User: Which surface does this minibinder cover on its target, a TOG domain-containing protein from Aphidomorpha?

Target: MDTIIGCVTDLLPEKEPLDNPKEVIKSIQIRLKNTNSEEHIRAISDAIQVARHHPKLLKLHMNSINRKIVQLLNGQRIFDVRLACQSAGELFRTMRCTDRPLFDNIVTGLMNRTADKNQNIRIDANWALDKMVISIPPLYSIKSIANCSQHKNPAVKIAQLRLMHCVTVIADPMKILTGIAGLKKARQLILKSCVATIEDANAEIRFLSKKLMQLLKSTCYESFCSSLVQDISWDELKIAGKNLDMEDLAADILKKNIK

Starting binder: MSKKEKLIKKLAKKLIKNAKKLNLFFVDIKFVEEFIRAFLEDPDNPFSSTGDLIRYLFERIEKMDPEDRLSTAWLILRLDDFIPLRKKFK

Predicted complex (target, then binder):
Amino acid sequence: MDTIIGCVTDLLPEKEPLDNPKEVIKSIQIRLKNTNSEEHIRAISDAIQVARHHPKLLKLHMNSINRKIVQLLNGQRIFDVRLACQSAGELFRTMRCTDRPLFDNIVTGLMNRTADKNQNIRIDANWALDKMVISIPPLYSIKSIANCSQHKNPAVKIAQLRLMHCVTVIADPMKILTGIAGLKKARQLILKSCVATIEDANAEIRFLSKKLMQLLKSTCYESFCSSLVQDISWDELKIAGKNLDMEDLAADILKKNIK
Amino acid sequence: MSKKEKLIKKLAKKLIKNAKKLNLFFVDIKFVEEFIRAFLEDPDNPFSSTGDLIRYLFERIEKMDPEDRLSTAWLILRLDDFIPLRKKFK
């Protein structure tokens, strides 16, 4: 952790396993609803300790915990938002729950917080999203990230594209391109996001968009061209060709499809 | 410290600074330094193109722990920075 100021889960320090985890979680739903903020914090901290050491015991309580995380992510108190971000990241790592709509609501809340005025909230939100991409199956991650495509803030677009890049590398760019193992929808969303952003006013957004497209192109040119034909419109194909130095893209695609 | 080691550390610091601009706050500088060193010193790195390096890294990514996989995904964004360095040390 040489490169980061502050601990990644400084609000949720590592502790010894709880002596009585079953008793601690018996009333967790009631404890999470308590209006006293010290009780909310302790309930969430206890839930995280159970997730770290006894995840099977927490499984039946995940909806209550995730609803509270969404509530805190959408709140105004810096401490509550930070705690929610760190908790979401730990729960992605330990529980890997993908139940909708709560999964999508958590990811949307985290993505919105990548644009927060508070630097520590931005850091915690990005950490939690990093834990999502290494812990959650790629299609779930990409679909939820893509829901934020219309966000105006550049920080959210940067997070979207960097996370799509991370998922593409981790999941195997060839599997993304060919759409095997159910990844065709993820490919479609990635390509649409890239074409929508490749001419963005923000230099970092253009860089990320172009690099993700170049990764796919350099992985397998034939599969990349086939994917473009399948997933994007003619006008979008012209944008891709211009920005990737592929101005004969239509001719190259036509050659591949001659039968 | 050798000229080579000074260059490795200088490049790693620059890359970490650029990672923060891309919302990548958790890239480990020691991992980056080790990657740059291995890239420069590995005789089995037969790559002069981004595609060759991606294939090389992909064969190794399954053996990495999750945090190193994230750092590797980010390093792939910056592969073009490394190719000129390889020529300087050959």

Advisor: A largely helical face, where greasy patches around target Ile123, Ile134, Cys166 and Leu208 lie among charges such as Asp130, Arg162 and Lys211. The binder covers it with helices 1, 3 and 4 and the loop after helix 1. All structures and binding effects here are computed, with no binder made or tested.

User: With the starting binder as the baseline, what do Lys20Phe, Leu70Pro and Leu77Gln do?

Advisor: The calculation strongly disfavors them, finding no reliable pose. In helix 4, Leu70 sat against target Asp130, Ile134 and Cys166, and Leu77 against target His165, Leu208 and Lys211. Proline probably disrupts that helix, while glutamine sacrifices hydrophobic contact.

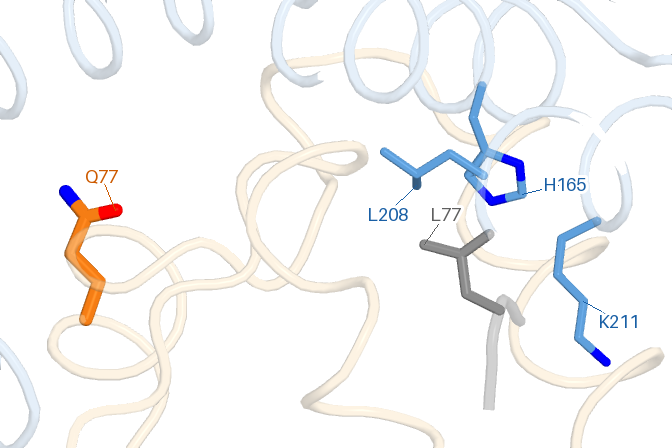
Leu77Gln laid onto the baseline pose, with the old side chain gray, the new one orange, and target His165, Leu208 and Lys211 blue. These views use one predicted model apiece and draw its polar contacts as dashes; the text follows the consensus of the predictions, so the two can differ.

User: And Lys21Glu, Leu22Phe, Asn23Val and Phe58Ser?

Advisor: The predicted effect is strongly negative. Binder residue 22, in helix 1, keeps target Glu204 but loses Phe207 and Leu208. Valine gives up the loop's hydrogen bonds to target Ala155 and Arg162, and the small serine hardly reaches target Pro173.

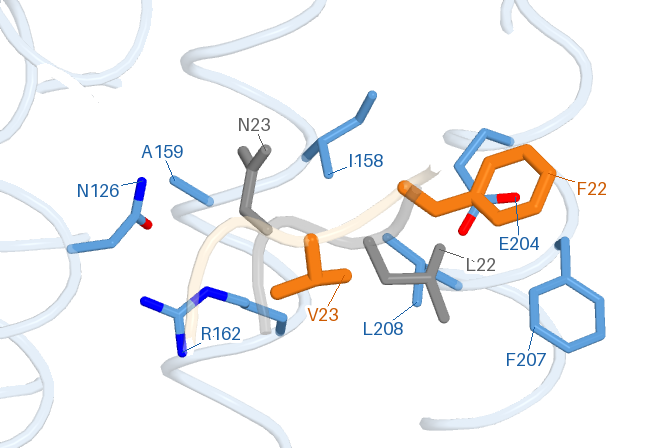
Asn23Val and Leu22Phe near target Asn126, Arg162, Glu204 and Leu208.

User: What about Ile16Asn, Leu22Asn, Val27His and Ala73Thr?

Advisor: These are predicted to be very damaging. The polar asparagines shed hydrophobic contacts, with target Thr3 at position 16 and target Phe207 and Leu208 at position 22. Thr73 stays against target Cys166 and Val169, but its backbone no longer hydrogen-bonds to target His165.

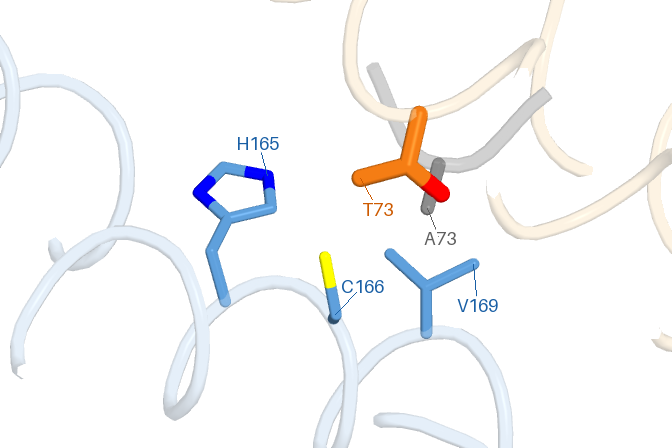
Ala73Thr beside target His165, Cys166 and Val169.

User: How do Asn23Asp, Phe58Gly and Leu70Lys fare?

Advisor: They are computed to be highly unfavorable, leaving the pose uncertain. Glycine removes the ring that met target Pro173 and may loosen helix 3, while the other mutations introduce charges at the interface.

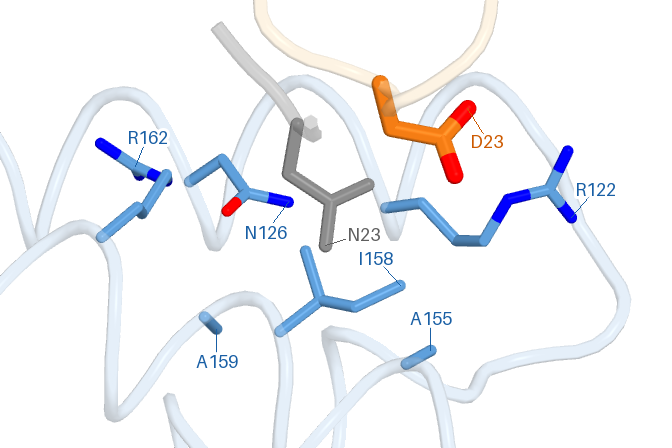
Asn23Asp laid onto the baseline pose, near target Asn126, Ala155 and Arg162.

User: What happens with Leu24Ala, Thr50Glu and Glu62Lys?

Advisor: The calculation favors this mutant, which becomes the baseline. Ala24 mostly withdraws from target Arg162, Glu50 in helix 3 rests on target Ser218, and Lys62 has no steady partner. Binder Lys21 gains a salt bridge to target Glu204. No mutation can be credited alone.

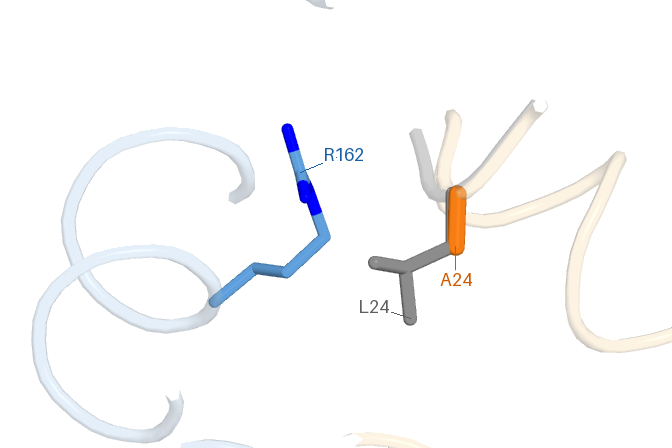
Leu24Ala beside target Arg162.

User: Now Phe58Tyr, Leu77Lys and Asp80Leu?

Advisor: They are predicted to destabilize the complex severely, and no dependable pose emerges. Leucine cannot replace Asp80's salt bridge to target Lys211, and Lys77 might repel that same lysine.

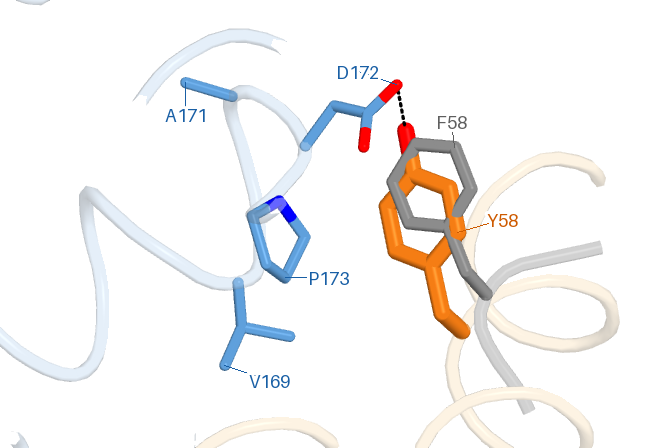
Phe58Tyr near target Asp172 and Pro173.

User: Asn23Asp, Glu67Leu and Ile76Arg?

Advisor: The predicted effect is sharply negative, again without a trustworthy pose. Helix 4 loses the glutamate that paired with target Lys131, and a charge replaces the hydrophobic partner of target Val169.

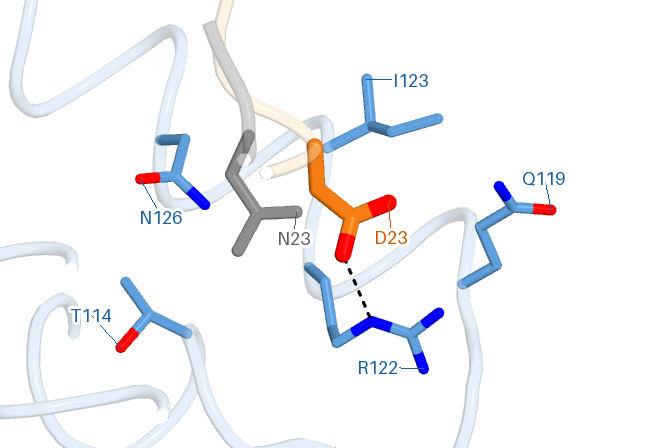
Asn23Asp near target Arg122, Ile123 and Asn126.

User: What of Leu22Phe, Phe25Lys and Pro66Leu?

Advisor: This mutant is heavily disfavored by the calculation. Phe22 retains target Glu204 and Leu208, and Leu66 retains target Ile134. Lys25, however, leaves target Ile5, Ile123 and Asn126 for Trp127, suggesting that this loop position prefers a nonpolar ring.

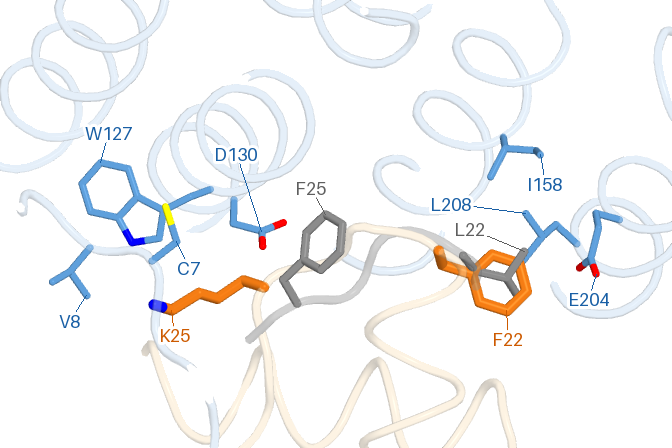
Phe25Lys and Leu22Phe near target Trp127, Ile158, Glu204 and Leu208.

User: And Arg69Ser, Leu70Phe and Leu77Trp?

Advisor: These are predicted to be severely damaging, with no convincing placement. Arg69 only grazed target Ile170, so the likelier problem is two bulky rings crowding helix 4's contact face.

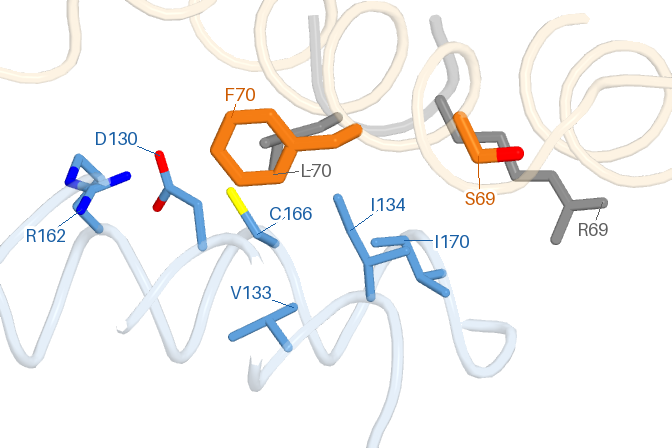
Leu70Phe and Arg69Ser near target Asp130, Ile134, Cys166 and Ile170.

User: How about Phe58Arg, Leu70Arg and Leu77Phe?

Advisor: The combination is computed to be very unfavorable. Arg58 and Arg70 form salt bridges to target Asp172 and Asp130, and Phe77 adds target Phe207. Arg70 misses target Cys166 and binder Lys21 loses its bridge, but the contacts don't clearly explain so large a drop.

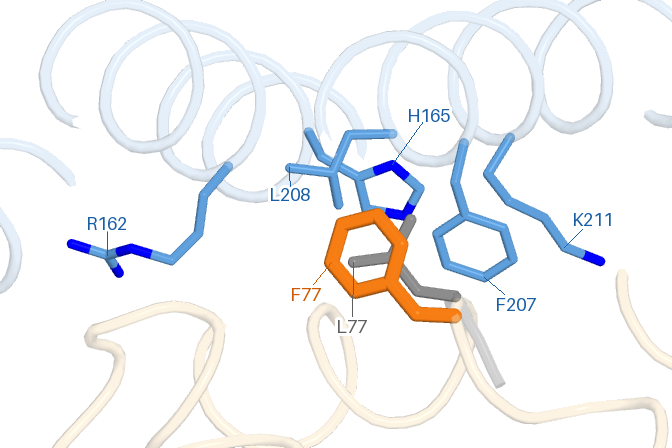
Leu77Phe among target His165, Phe207, Leu208 and Lys211.

User: What about Lys21Gln, Asn23Asp, Leu70Phe and Leu77Phe?

Advisor: The calculation strongly disfavors them, and the pose shifts. Asp23 pairs with target Arg122 and Phe70 adds target Val133 and Ile170. However, Gln21 loses target Glu204, binder Leu22 leaves target Leu208, and binder Phe25 leaves target Ile123. The gains seem to cost established contacts.

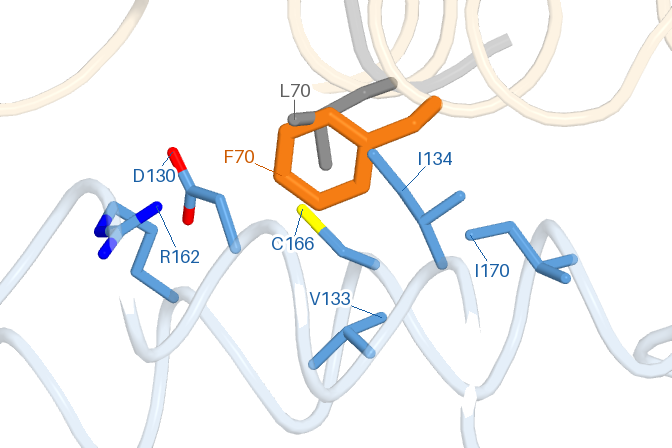
Leu70Phe among target Val133, Ile134, Cys166 and Ile170.

User: And Gly51Asp, Phe58Val, Ile61Ser and Leu77Ile?

Advisor: They are predicted to stabilize the complex, and all enter the baseline. In helix 3, Asp51 hydrogen-bonds to target Ser218, Val58 still covers target Pro173, and Ser61 stays peripheral. Ile77 keeps leucine's partners and adds target Phe207, plausibly fitting without a ring's bulk.

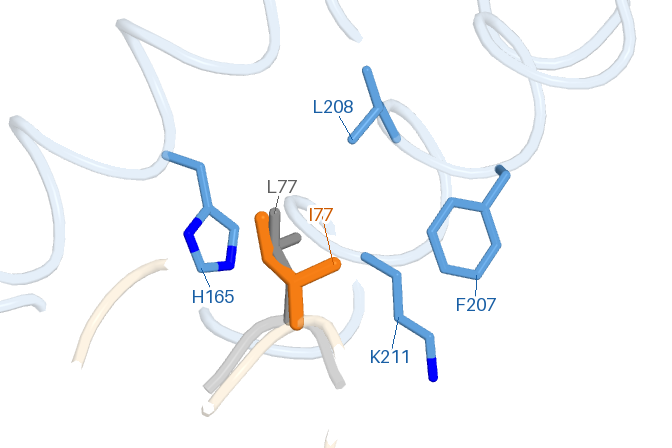
Leu77Ile among target His165, Phe207, Leu208 and Lys211.

User: What do Phe25Ile, Val58Trp, Glu67Tyr and Ile77Val do?

Advisor: Their predicted effect is strongly negative. The shorter Val77 loses target Leu208 and Lys211, and Tyr67 trades the salt bridge to target Lys131 for a hydrogen bond. Ile25 loses target Asn126 while gaining Ile4 and Trp127, and Trp58 adds target Asp172.

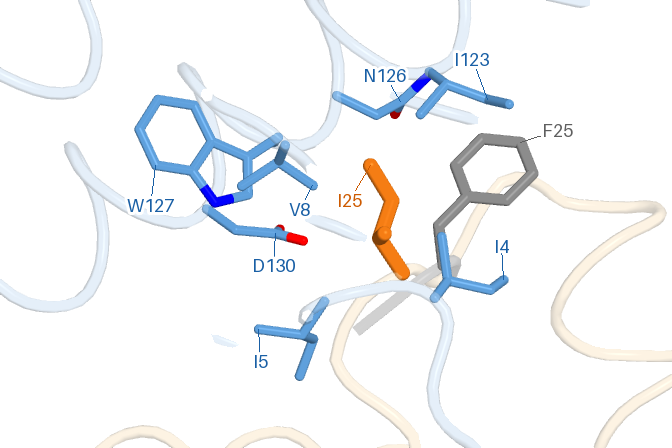
Phe25Ile near target Ile4, Ile123, Asn126 and Trp127.

User: Asn23Gly, Leu70Arg and Arg78Phe?

Advisor: This mutant is predicted to be advantageous and becomes the baseline. Arg70 bridges to target Asp130 while still touching Ile134 and Cys166, and Phe78 keeps the contact with target Phe207. Gly23 makes little contact, and binder Leu22 takes over the backbone hydrogen bond to target Arg162. Leu70Arg also appeared in a disfavored mutant, so its context probably matters.

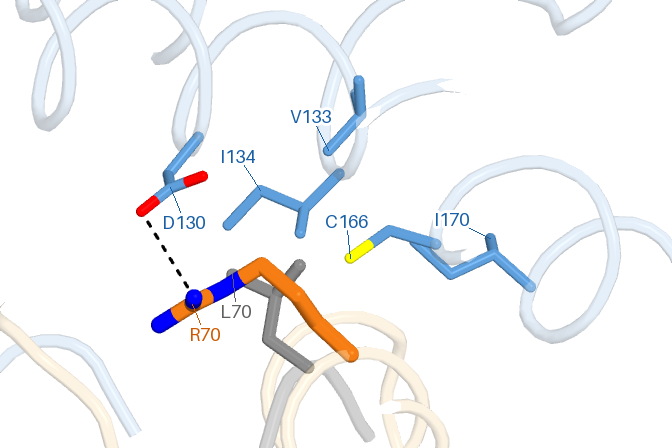
Leu70Arg beside target Asp130, Ile134 and Cys166.

User: How do Leu22Ile, Ala24Leu, Ile76Lys and Asp80Ser fare?

Advisor: They are predicted to destabilize the complex greatly. Ile22 loses target Glu204, Lys76 abandons the hydrophobic target Leu215, and Ser80 cannot form the salt bridge to target Lys211. Leu24 meets target Arg162, while binder Trp74 loses it and target Cys166.

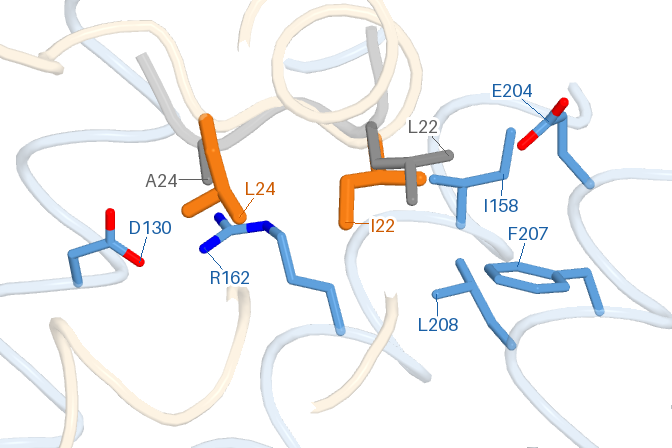
Leu22Ile and Ala24Leu near target Arg162, Glu204 and Leu208.

User: And Lys21Tyr, Ala24Leu, Asp68Ser and Ile77Tyr?

Advisor: These are computed to be unfavorable, though less drastically. Tyr21 and Ser68 have no steady partners, and Tyr77 adds target Lys211. Leu24 again meets target Arg162 as binder Trp74 loses it and target Cys166, hinting that the two compete for space.

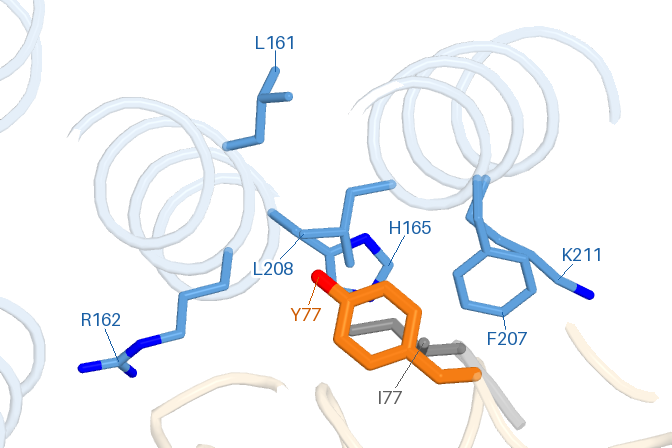
Ile77Tyr among target His165, Phe207, Leu208 and Lys211.

User: Which design comes out best?

Advisor: The baseline completed by Asn23Gly, Leu70Arg and Arg78Phe. It also carries Leu24Ala, Thr50Glu, Gly51Asp, Phe58Val, Ile61Ser, Glu62Lys and Leu77Ile, and the calculation greatly favors it over the start, with a confident interface.

Final binder: MSKKEKLIKKLAKKLIKNAKKLGAFFVDIKFVEEFIRAFLEDPDNPFSSEDDLIRYLVERSKKMDPEDRRSTAWLIIFLDDFIPLRKKFK

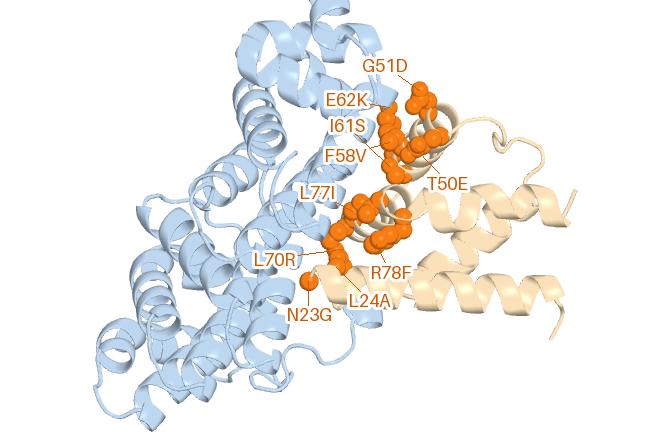
The final complex, with the target pale blue, the binder pale orange, and side chains that differ from the start as orange spheres.

User: So what does this target want from a binder?

Advisor: The predictions favor hydrophobic anchors: binder Leu22 and Ile77 on target Leu208, Phe25 and Phe26 on target Ile123, Val58 on target Pro173, Trp74 on target Cys166, Ile76 on target Leu215 and Phe78 on target Phe207. Positions 23 and 24 can be small.

Around these they favor polar partners: binder Arg70 for target Asp130, Glu67 for target Lys131, Lys62 for target Asp172, Glu50 and Asp80 for target Lys211, and Asp51 for target Ser218.

They argue against proline at binder position 70, rings at 70 or 77, polar replacements for the anchors, and removing the acids at 67 and 80. Because mutations always came in groups, each preference remains an inference.